Q: The target is a TIGR02444 family protein from Cellvibrionales, with this sequence: MLISTDDFWSWALERYQNPRVRDLLLALQESDDIIILEVMFMAWLGSRELQLDHIVCEQLRDSISPWVNHVVKPLRQQRQIWSQDPDAEKLKSMMLAIELEAEHQLAELLCGAVATEVLHYDAVCVDSNLALLPELCRKPDVIKQLSDVFRG

The binder is a nanobody, which starts as: QVQLVESGGGLVQAGGSLRLSCAASGRTFSIVAMGWFRQAPGKERESVAAIWVLVGRTHYADSVKGRFTISRDNSKNTVYLQMNSLKPEDTAVYYCAANTEPEGSLQLDFDYWGQGTQVTVSS

Predicted structure:
Amino acid sequence: MLISTDDFWSWALERYQNPRVRDLLLALQESDDIIILEVMFMAWLGSRELQLDHIVCEQLRDSISPWVNHVVKPLRQQRQIWSQDPDAEKLKSMMLAIELEAEHQLAELLCGAVATEVLHYDAVCVDSNLALLPELCRKPDVIKQLSDVFRG
Amino acid sequence: QVQLVESGGGLVQAGGSLRLSCAASGRTFSIVAMGWFRQAPGKERESVAAIWVLVGRTHYADSVKGRFTISRDNSKNTVYLQMNSLKPEDTAVYYCAANTEPEGSLQLDFDYWGQGTQVTVSS
């Protein structure tokens, strides 16, 4: 089974347009420092009956962490600062464009990190994939809420 | 404030083509993304296509890939949707949308909407 960045990116865009999905993910980013695209990726794989184990999930996190910490988060932080400054409107707009490209690269990194190591499982496994994330593993009510909003 | 006005809708036979236009006015420099959505009677509004203005990246719903093309005329603040190989299931009201204040990832939290233009595809 092939893991396609275009398929994941399209799925993520479609789901994120739902305000219930977007508002929940943004709240969890604020409260629990989740990586939104990683959460969406775990759910996407689970919806395609592709289950990860703990080792693959740790390898996935290790492969994306430098990009998230050194590129995505600093870009978001600077854009948020400029959002509060009316003199920085053009800079904010340019930063948003750069931030989107950095997020697309993150999607590429996610898909590349598991292309050969994803365990195949014949049942939908969204909840179990989400439970592998350290930010969520002790929050079964949040996992259920996420699983429910991703179904639509 | 941003205002969006759609045009180009109408009646067309299956297999035909239409081109929708969306003219933006007002504080158009603040627009980071524009998109097309559609809503058929009794169904939820669904995304059709989007374009991120500065980077030029595009996105299409699976149901329209290969048939529809989104494009933008930067000099006119106008976005187009070229719809080819139309099918009866494409019948819907088509809405233009713009995002000027994204709150997070993916930048598809559209905050301005047009009034819509009807597209009817007869079999």
């Amino acid at each position: 089974m092939l893991i396609s960045t275009d398929d994941f990116w399209s799925w993520a865009l479609e789901r994120y347009q739902n305000p219930r999905v977007r508002d929940l993910l943004l709240a969890l980013q604020e409260s629990d420092d989740i990586i939104i695209l990683e959460v969406m990726f775990m759910a996407w794989l689970g919806s395609r009956e592709l289950q990860l184990d703990h080792i693959v999930c740790e390898q996935l996190r290790d492969s994306i962490s430098p990009w998230v910490n050194h590129v995505v988060k600093p870009l978001r932080q600077q854009r948020q600062i400029w959002s509060q400054d009316p003199d920085a409107e053009k800079l904010k707009s340019m930063m948003l464009a750069i931030e989107l490209e950095a997020e697309h690269q993150l999607a590429e990194l996610l898909c590349g990190a598991v292309a050969t190591e994803v365990l195949h499982y014949d049942a939908v496994c969204v909840d179990s994939n989400l439970a592998l994330l350290p930010e969520l593993c002790r929050k079964p009510d949040v996992i259920k809420q996420l699983s429910d909003v991703f179904r639509g | 404030q941003v205002q969006l006005v759609e045009s180009g809708g109408g009646l067309v036979q299956a297999g035909g083509s239409l081109r929708l236009s969306c003219a933006a006015s007002g504080r158009t420099f603040s627009i980071v993304a524009m998109g097309w959505f559609r809503q058929a009677p009794g169904k939820e509004r669904e995304s059709v296509a989007a374009i991120w203005v500065l980077v030029g990246r595009t996105h299409y719903a699976d149901s329209v890939k290969g048939r529809f093309t989104i494009s933008r005329d930067n000099s006119k603040n106008t976005v187009y949707l070229q719809m080819n190989s139309l099918k009866p299931e494409d019948t819907a009201v088509y809405y233009c949308a713009a995002n000027t204040e994204p709150e997070g990832s993916l930048q598809l939290d559209f905050d301005y909407w047009g009034q819509g233009t009807q597209v009817t595809v007869s079999s």

How does it sit on the target?

A: It lies across a helical surface. In CDR2, W52 rests on the target's L13 and L100, while R57 pairs with the target's E101. In CDR3, L106 and L108 cover a patch around the target's L13, and CDR1 reaches the target's E89. Numbering runs sequentially along each chain, without an antibody scheme. All structures and outcomes here come from comparing computed models, not from measurement.

Q: Each step mutates the reference, the best design so far. Does L to Q at position 108 make the binder less effective?

A: Yes, it is predicted to be far less effective. This CDR3 leucine lies against the target's L13 and Q17, whereas the glutamine variant has no reliable pose. A polar amide probably suits that partly greasy spot poorly.

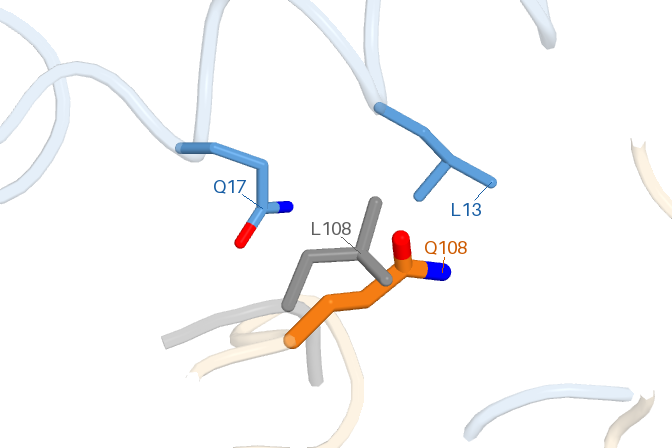
L to Q at position 108 beside the target's L13 and Q17, with the old side chain gray, the new one orange and target residues blue. Each close-up shows one of several predicted models, with close polar atoms joined by dashes; some don't hold up in repeat predictions, and the text doesn't count them.

Q: Does P to D at position 102 improve recognition of the target?

A: No, predicted recognition is about the same. The CDR3 proline touches the target's L96. In a shifted pose, aspartate forms a salt bridge with the target's K92 and a backbone hydrogen bond to its R79. However, the binder's E101 loses its own bridge to K92, so the gains and losses may cancel.

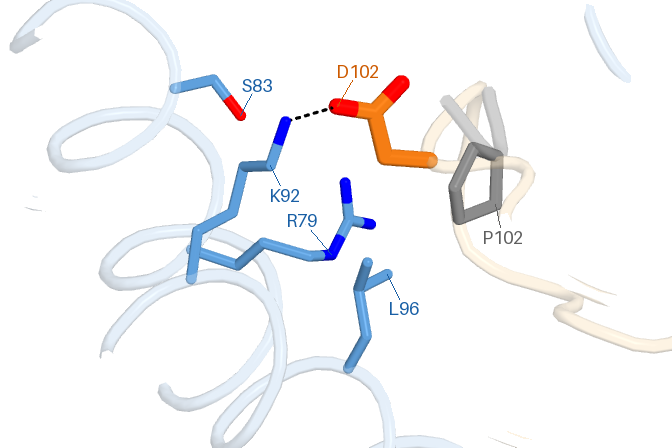
P to D at position 102, with the target's R79, K92 and L96.

Q: Does F to T at position 110 reduce affinity?

A: Yes, predicted affinity falls sharply, and no pose is trustworthy. The phenylalanine has no consistent target contact, so contacts don't explain this. Its ring may support the shape of CDR3.

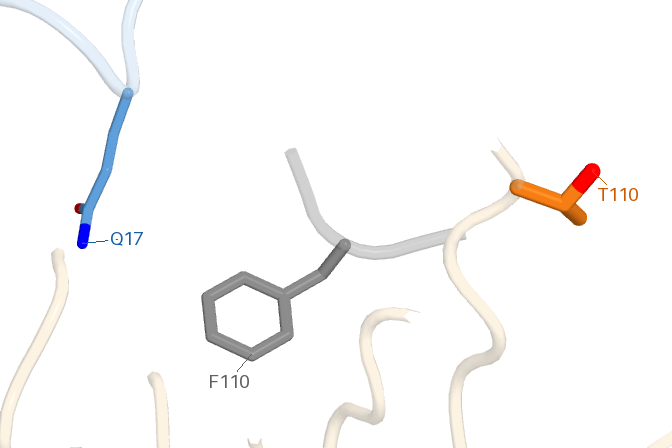
F to T at position 110 near the target's Q17, with the variant laid onto the earlier pose.

Q: Is the variant with Q to S at position 107 a stronger binder?

A: Yes, it is predicted to be stronger, and it becomes the reference. Glutamine leans on the target's L96 and hydrogen-bonds to its backbone, while serine only grazes the target's Y16, Q17 and R22. The benefit may come from letting CDR3 settle differently: the binder's E103 gains a salt bridge to the target's R22, although it also nears the like-charged D23. In the framework, K65 gains a hydrogen bond to the target's S10.

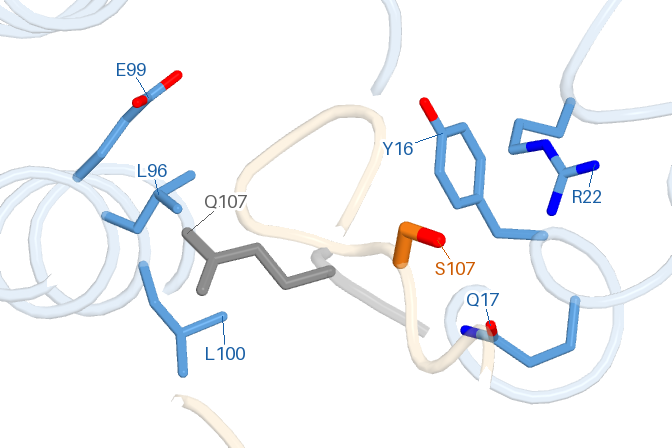
Q to S at position 107, with the target's Y16, Q17, R22 and L96.

Q: True or false: with S to D at position 107, the binder no longer binds as well as the reference.

A: False; it is expected to bind about as well. Aspartate turns a glancing contact into a salt bridge with the target's R22. That arginine already pairs with the binder's E103 and D109, so another acid may add little. Serine stays.

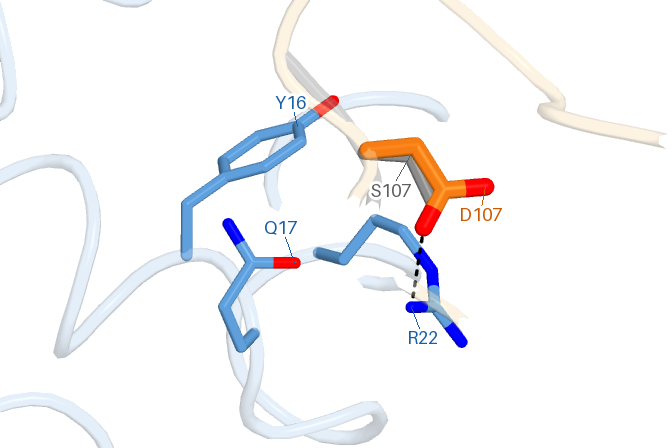
S to D at position 107, with the target's Y16, Q17 and R22.

Q: Is complex formation favoured or disfavoured by E to I at position 103?

A: Strongly disfavoured, the predictions say. Isoleucine in this CDR3 position still touches the target's R22 but cannot form glutamate's salt bridge, and the pose moves. Losing that pairing seems to outweigh any relief from repulsion by the target's D23.

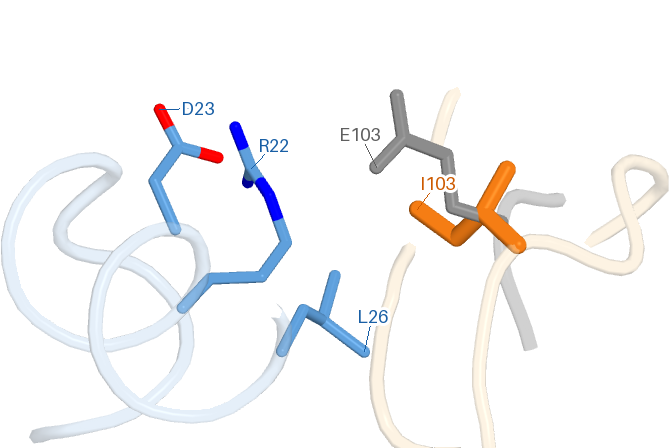
E to I at position 103, with the target's R22, D23 and L26.

Q: Does L to F at position 54 make the binder less effective?

A: Yes, less effective in the models. This CDR2 leucine sits against the target's M94 and A97. Phenylalanine keeps both and also reaches the target's S93, so lost contacts are not the explanation. The rigid ring may simply fit less comfortably.

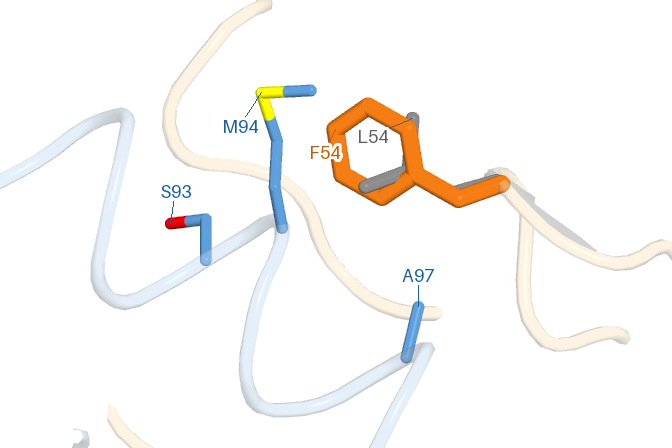
L to F at position 54, with the target's S93, M94 and A97.

Q: Does D to L at position 109 improve recognition?

A: No, computed recognition hardly changes. This CDR3 residue gives up its salt bridge to the target's R22 and instead nestles against that arginine and the target's Y16, in an altered pose. Nonpolar contact can apparently stand in for the charge pair, but the reference keeps aspartate.

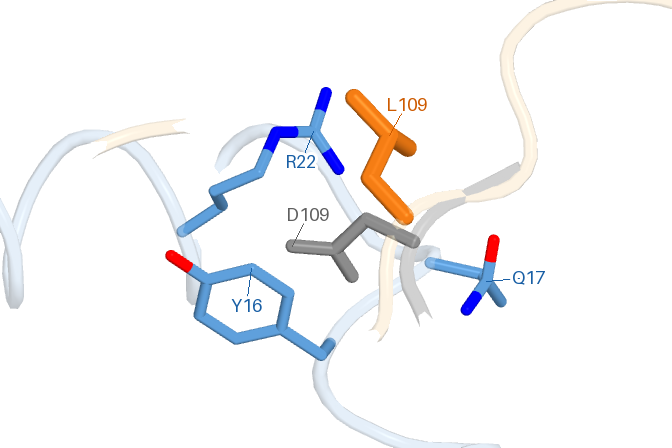
D to L at position 109 beside the target's Y16, Q17 and R22, with the old binder laid onto the new pose.

Q: Does S to Y at position 105 reduce affinity?

A: Yes, modelled affinity decreases. The CDR3 serine tucks against the target's L96, E99 and L100. Tyrosine instead touches and hydrogen-bonds to the target's E103, which the binder's L106 stops contacting. The ring may be too large for the space serine occupies.

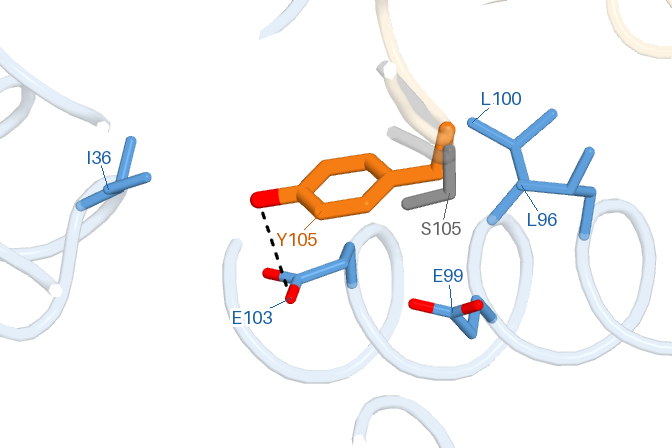
S to Y at position 105, with the target's L96, E99, L100 and E103.

Q: Is the variant with W to M at position 52 a stronger binder?

A: No, it is predicted to be much weaker. The CDR2 tryptophan spans the target's L13 and L100, but methionine keeps only L100. The pose shifts, and the binder's H59 also leaves L13. A slender chain seems unable to replace the broad ring.

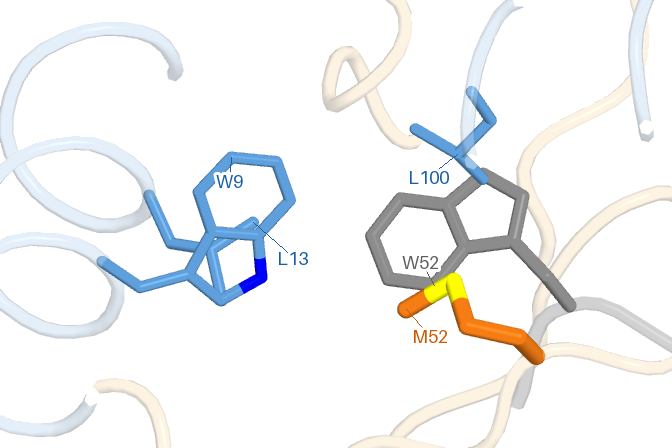
W to M at position 52, with the target's W9, L13 and L100.

Q: True or false: with W to L at position 52, the binder falls short of the reference.

A: True, it is expected to bind far less well. Leucine likewise holds the target's L100 and loses its L13, and the binder again moves. Together these steps suggest that hydrophobicity alone is insufficient, and that the side chain must be wide enough to reach both leucines.

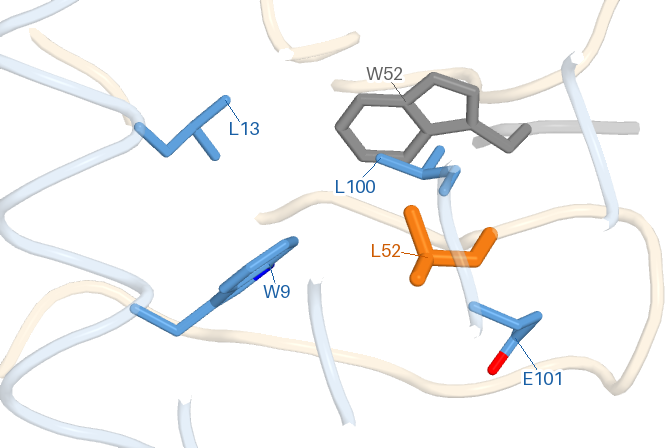
W to L at position 52, with the target's W9, L13 and L100.

Q: Is complex formation favoured or disfavoured by R to P at position 57?

A: Disfavoured in the models. The CDR2 arginine lies along the target's L100, forms a salt bridge with its E101 and hydrogen-bonds to its H104. Proline retains only the L100 contact, and the nearby binder residue H59 loses touch with the target's S10 and L13. The missing reach and charge probably account for the decline.

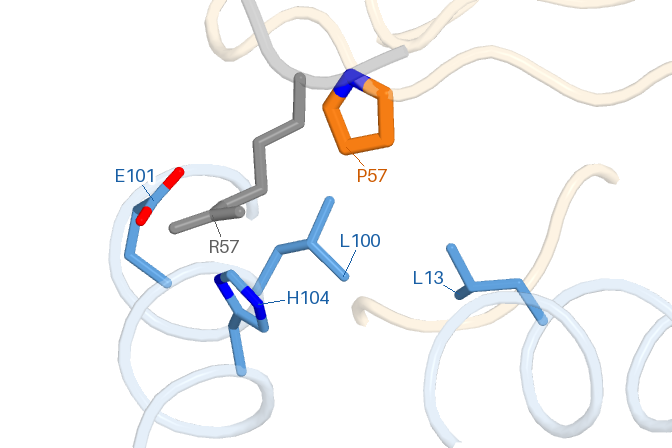
R to P at position 57, with the target's L13, L100, E101 and H104.

Q: Does D to T at position 109 make the binder less effective?

A: Yes, predicted effectiveness drops greatly. The salt bridge to the target's R22 disappears, and threonine scarcely reaches that residue. Unlike leucine, it makes no substantial contact in exchange, which may be why it costs so much.

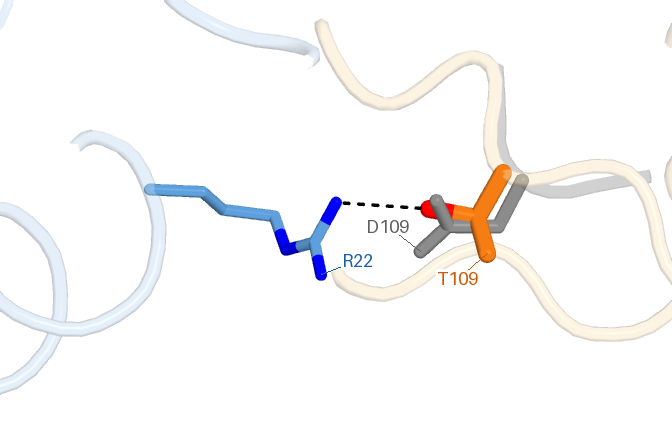
D to T at position 109, with the target's R22.

Q: Does H to A at position 59 improve recognition?

A: No, modelled recognition is far worse. The CDR2 histidine rests on the target's S10 and L13 and hydrogen-bonds to its E14. Alanine keeps only L13. A methyl group presumably cannot supply the ring's combination of surface and polar bonding.

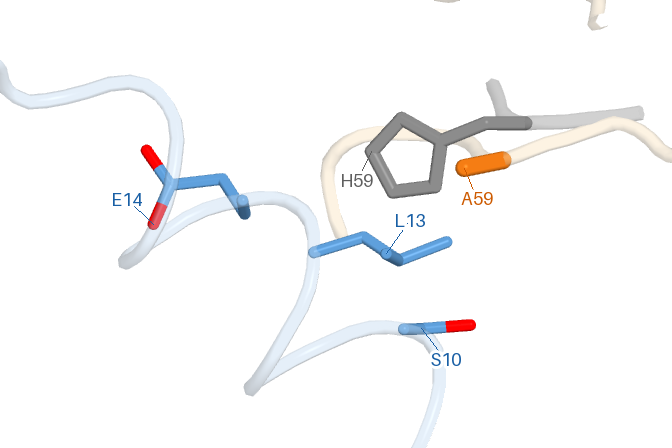
H to A at position 59, with the target's S10, L13 and E14.

Q: Does R to N at position 57 reduce affinity?

A: Yes, computed affinity drops steeply, and the binder has no dependable pose. Asparagine is short and neutral, so it probably cannot reproduce arginine's hold on the target's E101 and H104. That agrees with the proline result, though the contacts don't show why asparagine fares worse.

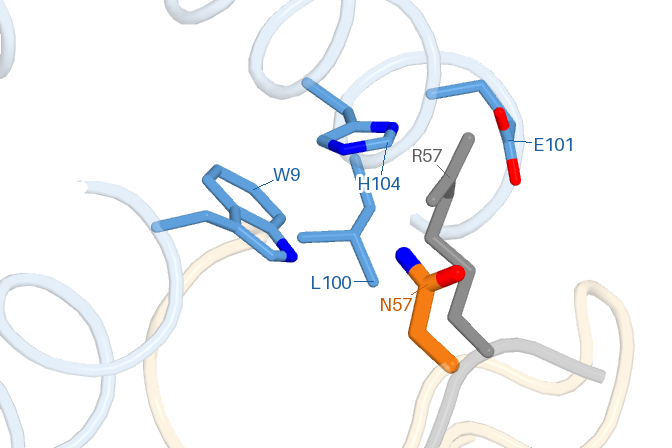
R to N at position 57, with the target's L100, E101 and H104.

Q: Is the variant with D to H at position 109 a stronger binder?

A: No, it is predicted to be weaker. Histidine trades the salt bridge for a hydrogen bond to the target's R22, and touches Y16 and R22 much as leucine does. Its local contacts therefore don't explain the decline. The accompanying shift might: the binder's R57 loses its hydrogen bond to the target's H104, and the binder's E46 approaches the like-charged target residue E14.

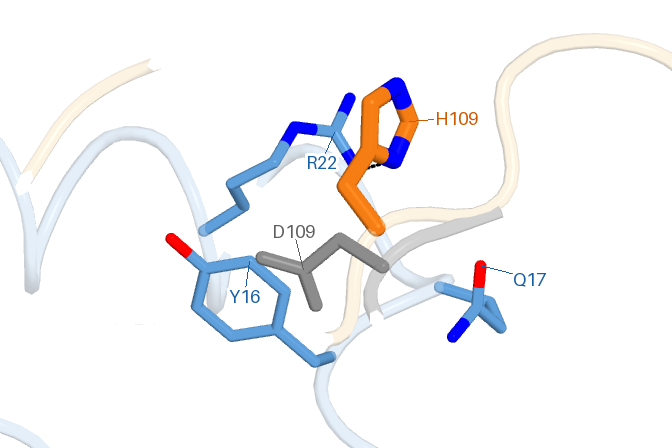
D to H at position 109 beside the target's Y16, Q17 and R22, with the old binder laid onto the new pose.

Q: True or false: with F to V at position 29, the binder no longer matches the reference.

A: True, it is expected to bind less well. Both residues touch the target's E89 from CDR1, and valine adds a backbone hydrogen bond to the target's S93. Farther away, however, the binder's E103 loses its salt bridge to the target's R22. The ring may help position the binder as a whole.

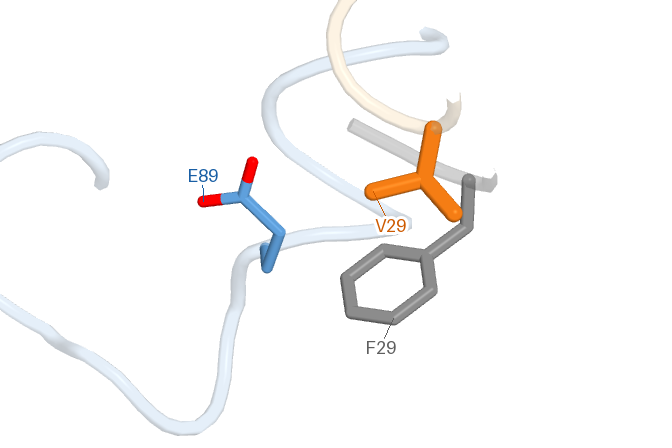
F to V at position 29, with the target's E89.

Q: Is complex formation favoured or disfavoured by L to V at position 106?

A: Favoured in the predictions, and this variant becomes the reference. Leucine contacts the target's W9, Y16, L37 and E103. In a shifted pose, valine lies against the target's L96, E99, L100 and E103, with a backbone hydrogen bond to that last residue. The binder's L108 now covers the target's W9 and Y16, and the binder's E103 leaves the like-charged D23. The smaller side chain seems to allow a better arrangement of the whole loop.

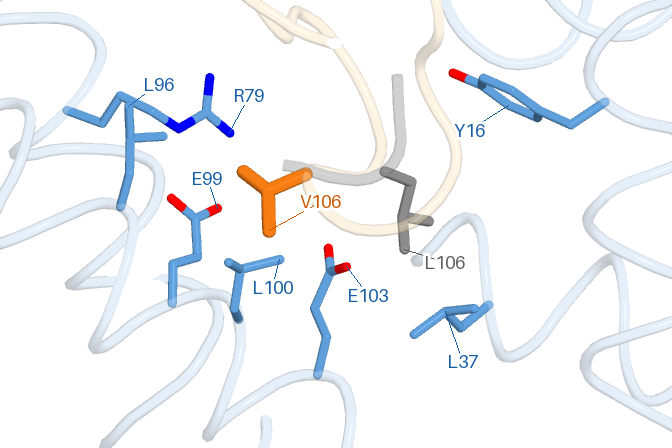
L to V at position 106, with the target's Y16, L37, L96, E99, L100 and E103.

Q: Which design comes out best overall?

A: The one carrying Q to S at position 107 and L to V at position 106. It is predicted to bind far better than the start, with a confidently modelled interface. Its sequence is: QVQLVESGGGLVQAGGSLRLSCAASGRTFSIVAMGWFRQAPGKERESVAAIWVLVGRTHYADSVKGRFTISRDNSKNTVYLQMNSLKPEDTAVYYCAANTEPEGSVSLDFDYWGQGTQVTVSS

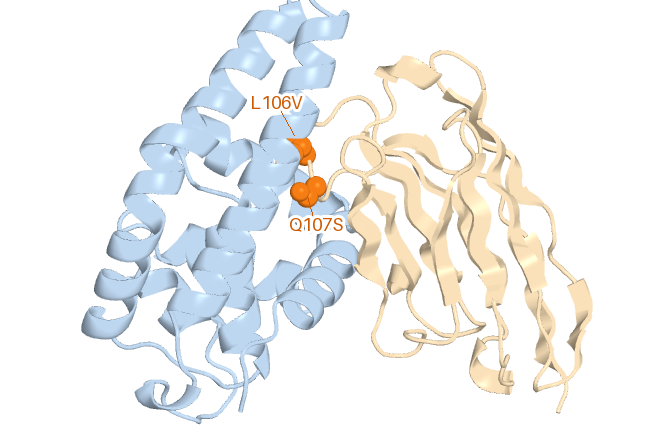
The whole final complex, with the target pale blue, the binder pale orange and the side chains that differ from the start as orange spheres.

Q: What does this target want from a binder?

A: The predictions favour nonpolar cover over the target's L13, L96 and L100, with polar partners around it. In the binder's CDR2, that means a broad tryptophan at 52, leucine rather than phenylalanine at 54, a long, positive arginine at 57 for the target's E101 and H104, and histidine at 59 near the target's S10 and L13.

In CDR3, they favour compact residues at 105 to 107, followed by leucine at 108. Phenylalanine is preferred at 110, as it is at 29 in CDR1. Glutamate is preferred to isoleucine at 103, and aspartate or leucine suits 109, although both were tested while the acids paired with the target's R22, bridges that the final pose lacks.

The models argue against shrinking the CDR2 anchors, adding bulk at 54 or 105, making 108 polar, or placing threonine or histidine at 109. A new salt bridge at the mutated position is no guarantee of progress either: both predicted gains come from smaller side chains that appear to let CDR3 resettle.